# Nanobody variants against the bacterial UPF0235 protein NIDE3568

Target sequence: MREPQATEREQAVRATSEGVTISVHVQPKASRSECAGLHGHAVKIRIAAPPADGAANAELCRFLARCCEVPLSAVHILSGAGSRQKRVLVKGRTAEQVRAQLHLE

Starting nanobody: EVQLVESGGGVVQPGGSLRLSCAASGFTISRNSMYWYRQAAGIERELIASIFTDGSINYVDSVKGRFTISRDNSENTMYLQMNSLRAEDTGLYYCATTLLRGPDIDDVWGQGTLVTVSS

Here is the predicted structure of the unmutated complex.
Amino acid sequence: MREPQATEREQAVRATSEGVTISVHVQPKASRSECAGLHGHAVKIRIAAPPADGAANAELCRFLARCCEVPLSAVHILSGAGSRQKRVLVKGRTAEQVRAQLHLE
Amino acid sequence: EVQLVESGGGVVQPGGSLRLSCAASGFTISRNSMYWYRQAAGIERELIASIFTDGSINYVDSVKGRFTISRDNSENTMYLQMNSLRAEDTGLYYCATTLLRGPDIDDVWGQGTLVTVSS
């Protein structure tokens, strides 16, 4: 039986033809932005911003760009802009690199 | 003032080689990830090569094995060595970096240098 975390990690961070997609569960109003690890098939990310979609979304993209060391313009919210459950595209990294930068290994 | 200035573009024949330079000022390239983008006419800018703060490097498949990114920290300059050039490599080449300024993050771009691959 495969380890559940390895399968969840692979489902949460996936390579695609456009780049790497990350399934994210956002927890807004945090004191600091941080990756809180896997939560089911998503990466739980605490965001130091109000829950308003614009502010939390902007901070999420800045956080992921910082963690992955990619330009801010290489990070795009693909779906879920008005939801705590989002899919985010990151260009310029492999899926393995994104998992490493988010400490999901 | 933070500035990136590309140079070294020109006209080359298919199969030829060219080295682009990206001179940085206002920040230290060894402490920042650096990127090369290219833009062909009518197409969005494409991130083609990255050199990260830990020295690791990423390329898109279309340039892998032909292009080499590097940097000279003493000259505060990044390079892109382009070998085995093809017509589809024609475009405007930009260097870029991402700067952290407190809570903000800014992408900084050069003006670009033109590479034309034609017979």

The site on NIDE3568 comprised helical residues R62, A65 and R66, the E69–P71 loop, the adjoining L72 and S73, and a patch around R93 and Q97. The nanobody's CDR1 met the loop, CDR2 reached from E69 to the patch, and CDR3 lay along the helix and P71–S73.

All structures and binding effects here were inferred by computation rather than observed. Numbering is sequential along each chain and follows no antibody scheme. Every substitution was made in the binder, on the best design so far.

## 1. S33R+Y35D

In CDR1, S33 hydrogen-bonded to target E69, while Y35 bonded to that residue's backbone and packed against target V70 and P71. When S33R+Y35D was modeled, the complex was greatly destabilized. No reliable pose emerged. Aspartate probably could not replace the ring's packing, though either substitution could have been responsible.

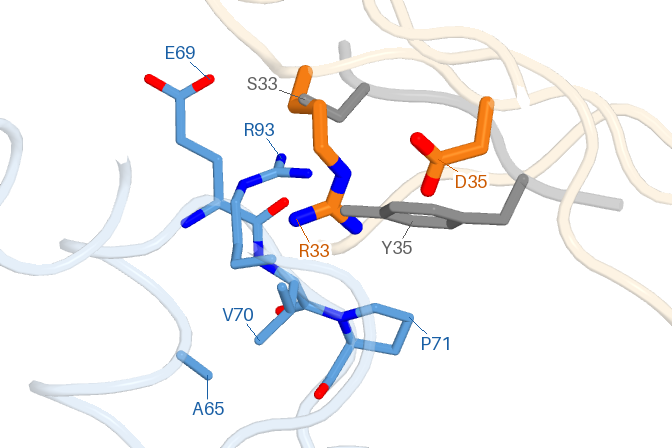
S33R+Y35D is shown near target E69, V70 and P71, with old side chains gray, new ones orange and target residues blue. In every panel, a dashed line is a polar contact in that particular model; the discussion ignores those that don't recur across predictions.

## 2. F52T+N58H

In CDR2, F52 lay against target E69 and R93, and N58 hydrogen-bonded to target Q97. Under F52T+N58H, the predicted interface became much weaker. The binder could not be placed with confidence. Threonine offers less packing surface and histidine a different bonding geometry, and either may have hurt.

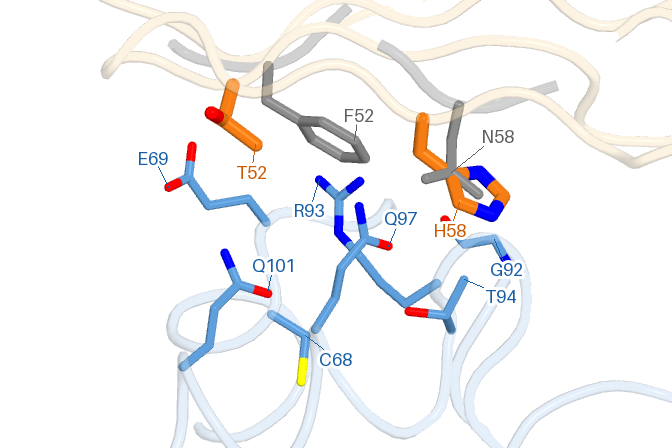
F52T+N58H is shown with target E69, R93 and Q97.

## 3. N58L

This step replaced only the binder amide that bonded to target Q97. N58L was likely a major setback. Its contacts were uncertain, but leucine's side chain cannot form hydrogen bonds, which suggested that polarity mattered here.

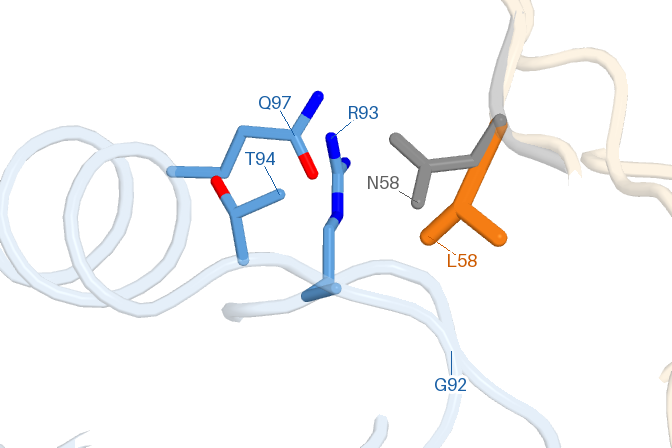
N58L is laid onto the earlier pose, near target G92, R93 and Q97.

## 4. Y35N+L100Y

Binder Y35 contacted the target's E69–P71 loop, and L100 in CDR3 rested on target R66. Carrying Y35N+L100Y, the binder formed a far weaker predicted interaction than the best design so far. No dependable arrangement was found. The lost ring at 35, the added bulk at 100, or both could explain this.

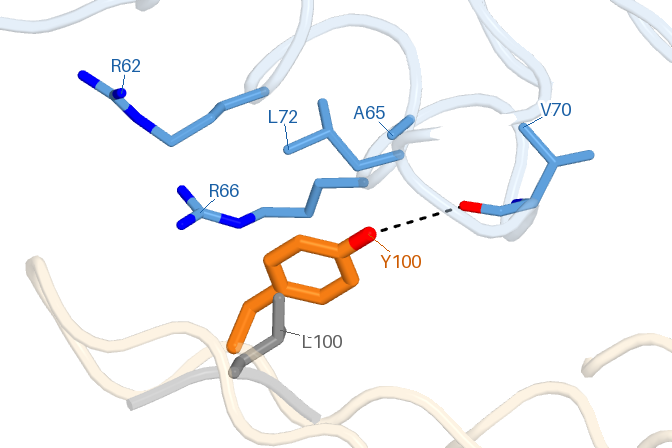
L100Y is shown with target R62, A65 and R66.

## 5. S33R

Here the binder serine that bonded to target E69 was changed alone. Given S33R, the variant was expected to fall far short of the best design so far in binding. Its pose was unresolved. Although arginine complements glutamate in charge, its length probably suited this close approach poorly.

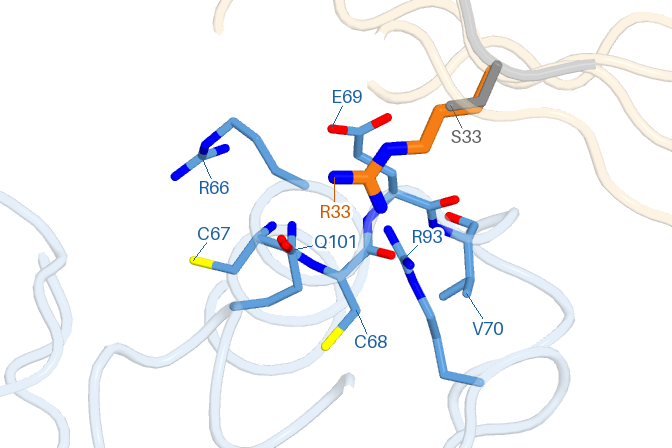
S33R is laid onto the earlier pose, near target R66, E69 and R93.

## 6. L100V+I105T

In CDR3, L100 touched target R66, and I105 packed against target R62, A65 and L72. When L100V+I105T was modeled, the complex was destabilized. No trustworthy contacts could be read. Both substitutions removed nonpolar surface, perhaps loosening the fit along the helix.

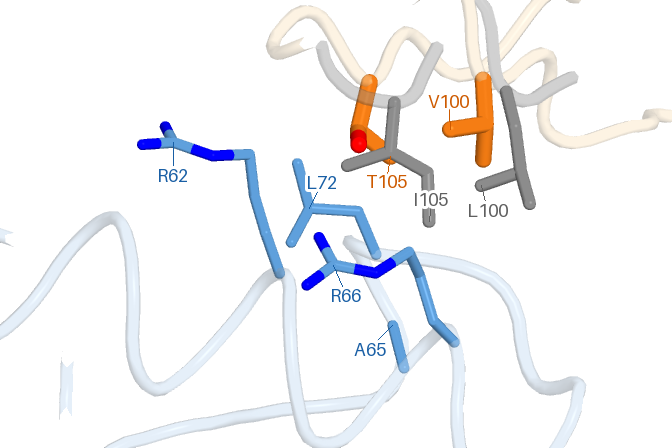
L100V+I105T is shown with target R62, A65, R66 and L72.

## 7. I29V

I29 in CDR1 had no consistent contact with the target. Under I29V, the predicted interface became stronger, and this variant became the best design so far. V29 made no lasting contact either, so contacts did not explain the gain. The smaller side chain may have altered how CDR1 settled.

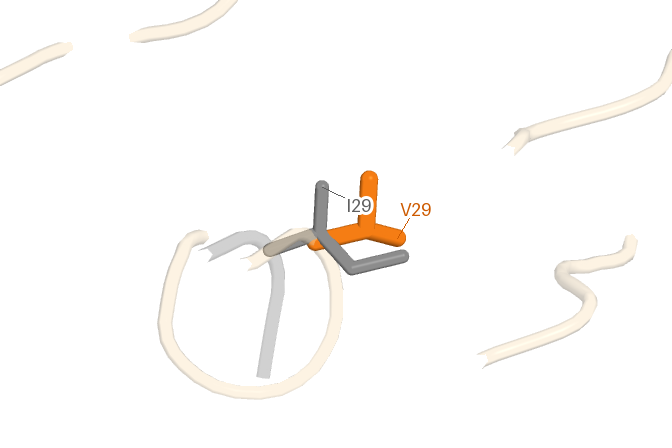
I29V is shown with no target residue near enough to draw.

## 8. S33Y+T98W

Binder S33 bonded to target E69, while T98 in CDR3 grazed target V70, P71 and L72. S33Y+T98W was likely a severe setback. No convincing pose was obtained. Two large aromatics in place of small hydroxyl side chains may have crowded the target loop.

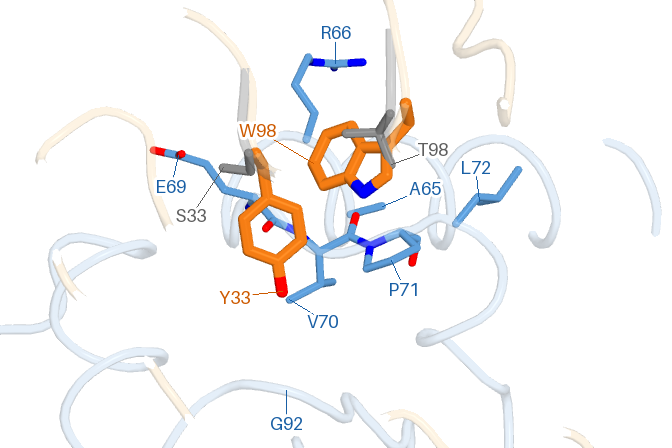
S33Y+T98W is laid onto the earlier pose, near target E69, V70, P71 and L72.

## 9. F52Y

This substitution added a hydroxyl to the binder ring lying against target E69 and R93. Carrying F52Y, the binder formed a much weaker predicted interaction than the best design so far. Its placement was uncertain. The site may have lacked room or a bonding partner for the hydroxyl.

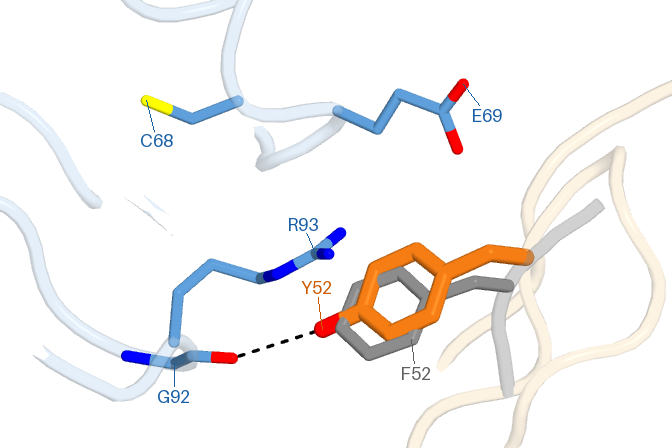
F52Y is shown with target C68, E69, G92 and R93.

## 10. F52E

The same binder ring, against target E69 and R93, was exchanged for an acid. Given F52E, the variant was expected to bind far less well than the best design so far. No clear pose resulted. Glutamate plausibly sacrificed aromatic packing and repelled target E69, despite the nearby arginine.

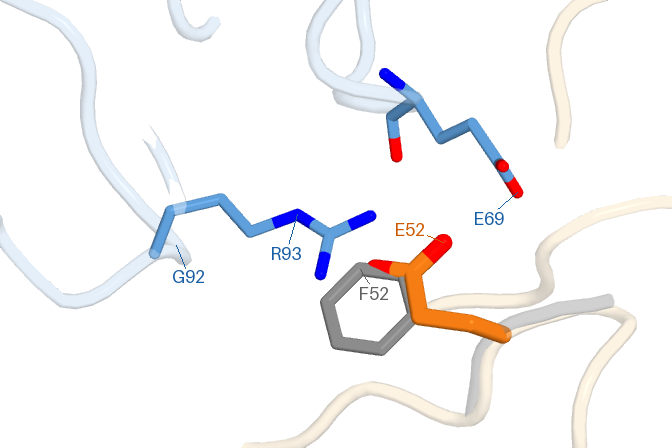
F52E is laid onto the earlier pose, near target E69, G92 and R93.

## 11. Y35K

Binder Y35 bonded to the backbone of target E69 and covered target V70 and P71. When Y35K was modeled, the complex was strongly destabilized. The new contacts could not be established. A flexible, charged chain was probably a poor substitute for a flat ring on this nonpolar surface.

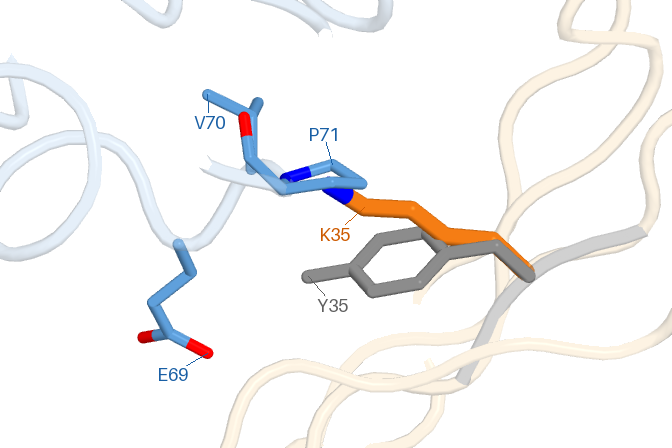
Y35K is laid onto the earlier pose, near target E69, V70 and P71.

## 12. L99E+L100I

In CDR3, L99 had no persistent target contact, and L100 leaned on target R66. Under L99E+L100I, the predicted interface became much stronger, and both were carried forward with I29V.

E99 also lacked a regular contact, and I100 only brushed target R66. Elsewhere, however, that arginine gained a hydrogen bond from the backbone of binder P103 and packing from binder I105, while binder N58 bonded to the backbone of target G92. The benefit therefore seemed indirect, perhaps through a reshaped CDR3, and could not be assigned to either substitution.

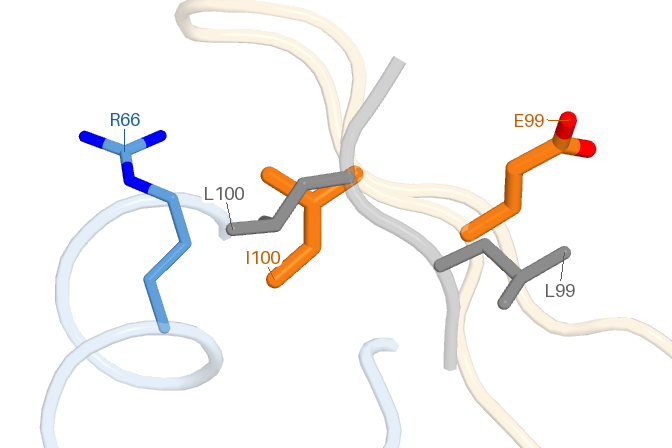
L99E+L100I is shown with target R66.

## 13. G102N

G102 in CDR3 made only glancing contact with target R66. G102N was likely a large setback. N102 held no steady contact, the binder's P103 backbone lost its bond to target R66, and binder T98 and I105 stopped packing against target P71 and A65, respectively. Glycine may have allowed a turn that asparagine disfavored.

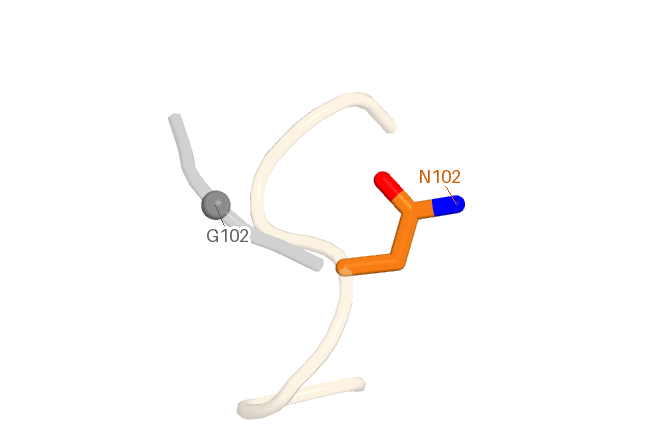
G102N is shown with the old binder laid onto the new pose and no target residue near enough to draw.

## 14. Y35F+T98K

Binder Y35 bonded to the backbone of target E69 and lay on target V70 and P71; binder T98 also met that proline. Carrying Y35F+T98K, the binder formed a weaker predicted interaction than the best design so far.

F35 kept the packing without the bond, and K98 lay along target E69–P71. Binder S33 gained a bond to the target E69 backbone, but binder T53 lost its backbone bond and packing to that glutamate, and binder N58 traded its bond to target G92 for packing. The rearranged hydrogen bonds may have cost more than the added packing returned.

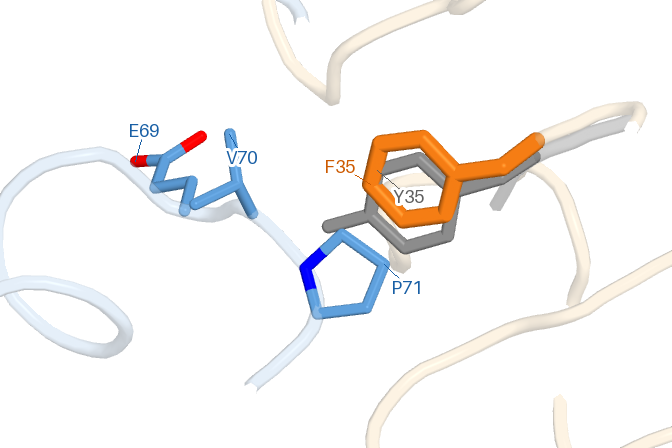
Y35F is shown with target E69, V70 and P71.

## 15. T98I+I105V

Binder T98 rested on target P71, and I105 on target R62, A65 and R66. Given T98I+I105V, the variant was expected to roughly equal the best design so far in binding, and it was not kept. I98 still met target P71, V105 lost only target A65, and binder I100 gained packing against target R66. Keeping β-branched shapes probably preserved the fit, although opposing effects could have canceled.

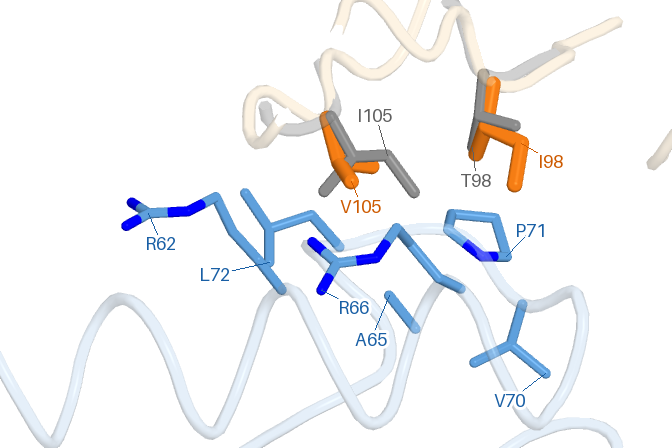
T98I+I105V is shown with target R62, A65, R66 and P71.

## 16. F52N+D104I

Binder F52 packed against target E69 and R93, while D104 in CDR3 skimmed target R62. When F52N+D104I was modeled, the complex was heavily destabilized. No reliable geometry emerged. The result fitted a need for phenylalanine at 52, though D104I may have contributed.

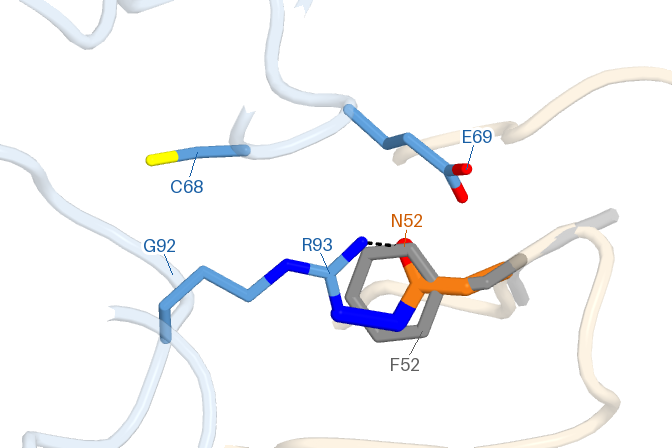
F52N is shown with target C68, E69, G92 and R93.

## 17. S33Y+I105Q

Binder S33 bonded to target E69, and I105 lay across target R62, A65 and R66. Under S33Y+I105Q, the predicted interface became far weaker. The pose remained in doubt. Crowding at 33 and poorer nonpolar packing at 105 were both plausible causes.

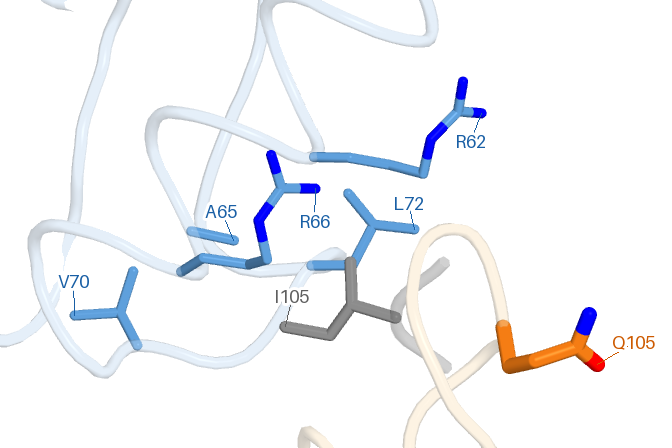
I105Q is laid onto the earlier pose, near target R62, A65 and R66.

## 18. S33R+P103H

Binder S33 bonded to target E69, and the backbone of P103 in CDR3 bonded to target R66. S33R+P103H was likely a setback.

R33 bonded to the backbones of target A65 and R66 but only packed against target E69. H103 bonded to target E59 and, through its backbone, to target R62 and R66. Binder I100 gained packing on target R66, while binder T98 lost it on target P71. The new bonds may not have repaid the loss of serine's bond or proline's rigidity.

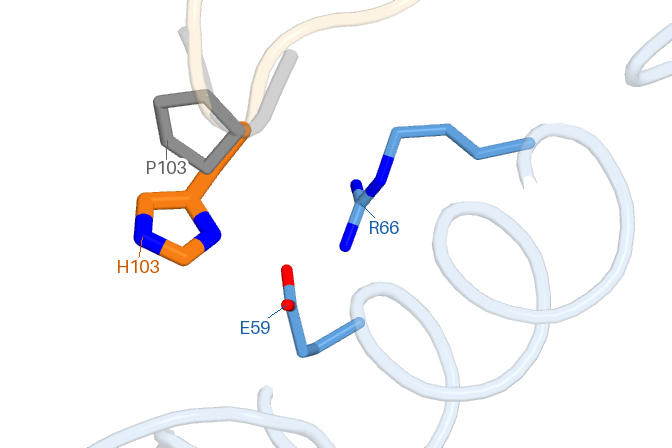
P103H is shown with target E59 and R66.

## The best design and what this target favored

The best design came from step 12, carried I29V+L99E+L100I, and was predicted to bind far better than the start, with a confidently modeled interface.

Final nanobody: EVQLVESGGGVVQPGGSLRLSCAASGFTVSRNSMYWYRQAAGIERELIASIFTDGSINYVDSVKGRFTISRDNSENTMYLQMNSLRAEDTGLYYCATTEIRGPDIDDVWGQGTLVTVSS

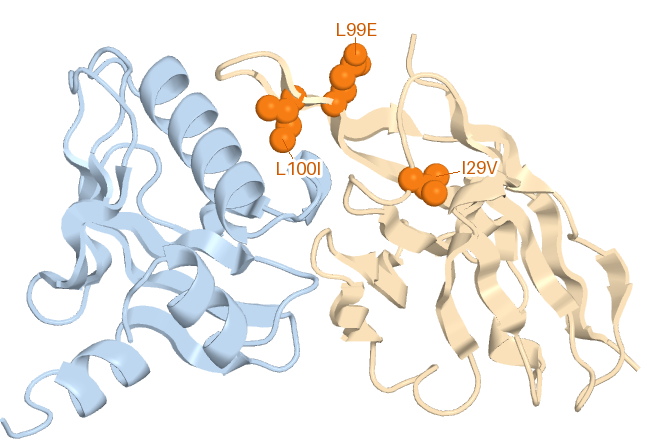
The final complex is shown with the target pale blue, the binder pale orange and the side chains that differ from the start as orange spheres.

The predictions favored small hydroxyl side chains, binder S33 and T53, bonding to target E69, with an unsubstituted phenyl ring at binder 52 against target E69 and R93. They favored tyrosine at 35 over the target loop and asparagine at 58 toward target G92 and Q97. Binder Y37 and D107 contacted the target's P71–S73 stretch but were never varied.

In CDR3, compact β-branched residues at 98 and 105 suited target P71 and the helix, while G102 and P103 appeared to position the backbone toward target R66. Binder V29 and the E99/I100 pair improved predicted binding with little direct contact, so supporting positions also mattered.

The predictions argued against bulk at binder 33, nonaromatic residues at 35, polar replacements at 52, a nonpolar residue at 58 and loss of glycine at 102. Overall, they favored keeping the hydrogen bonds around target E69 over adding contacts at their expense.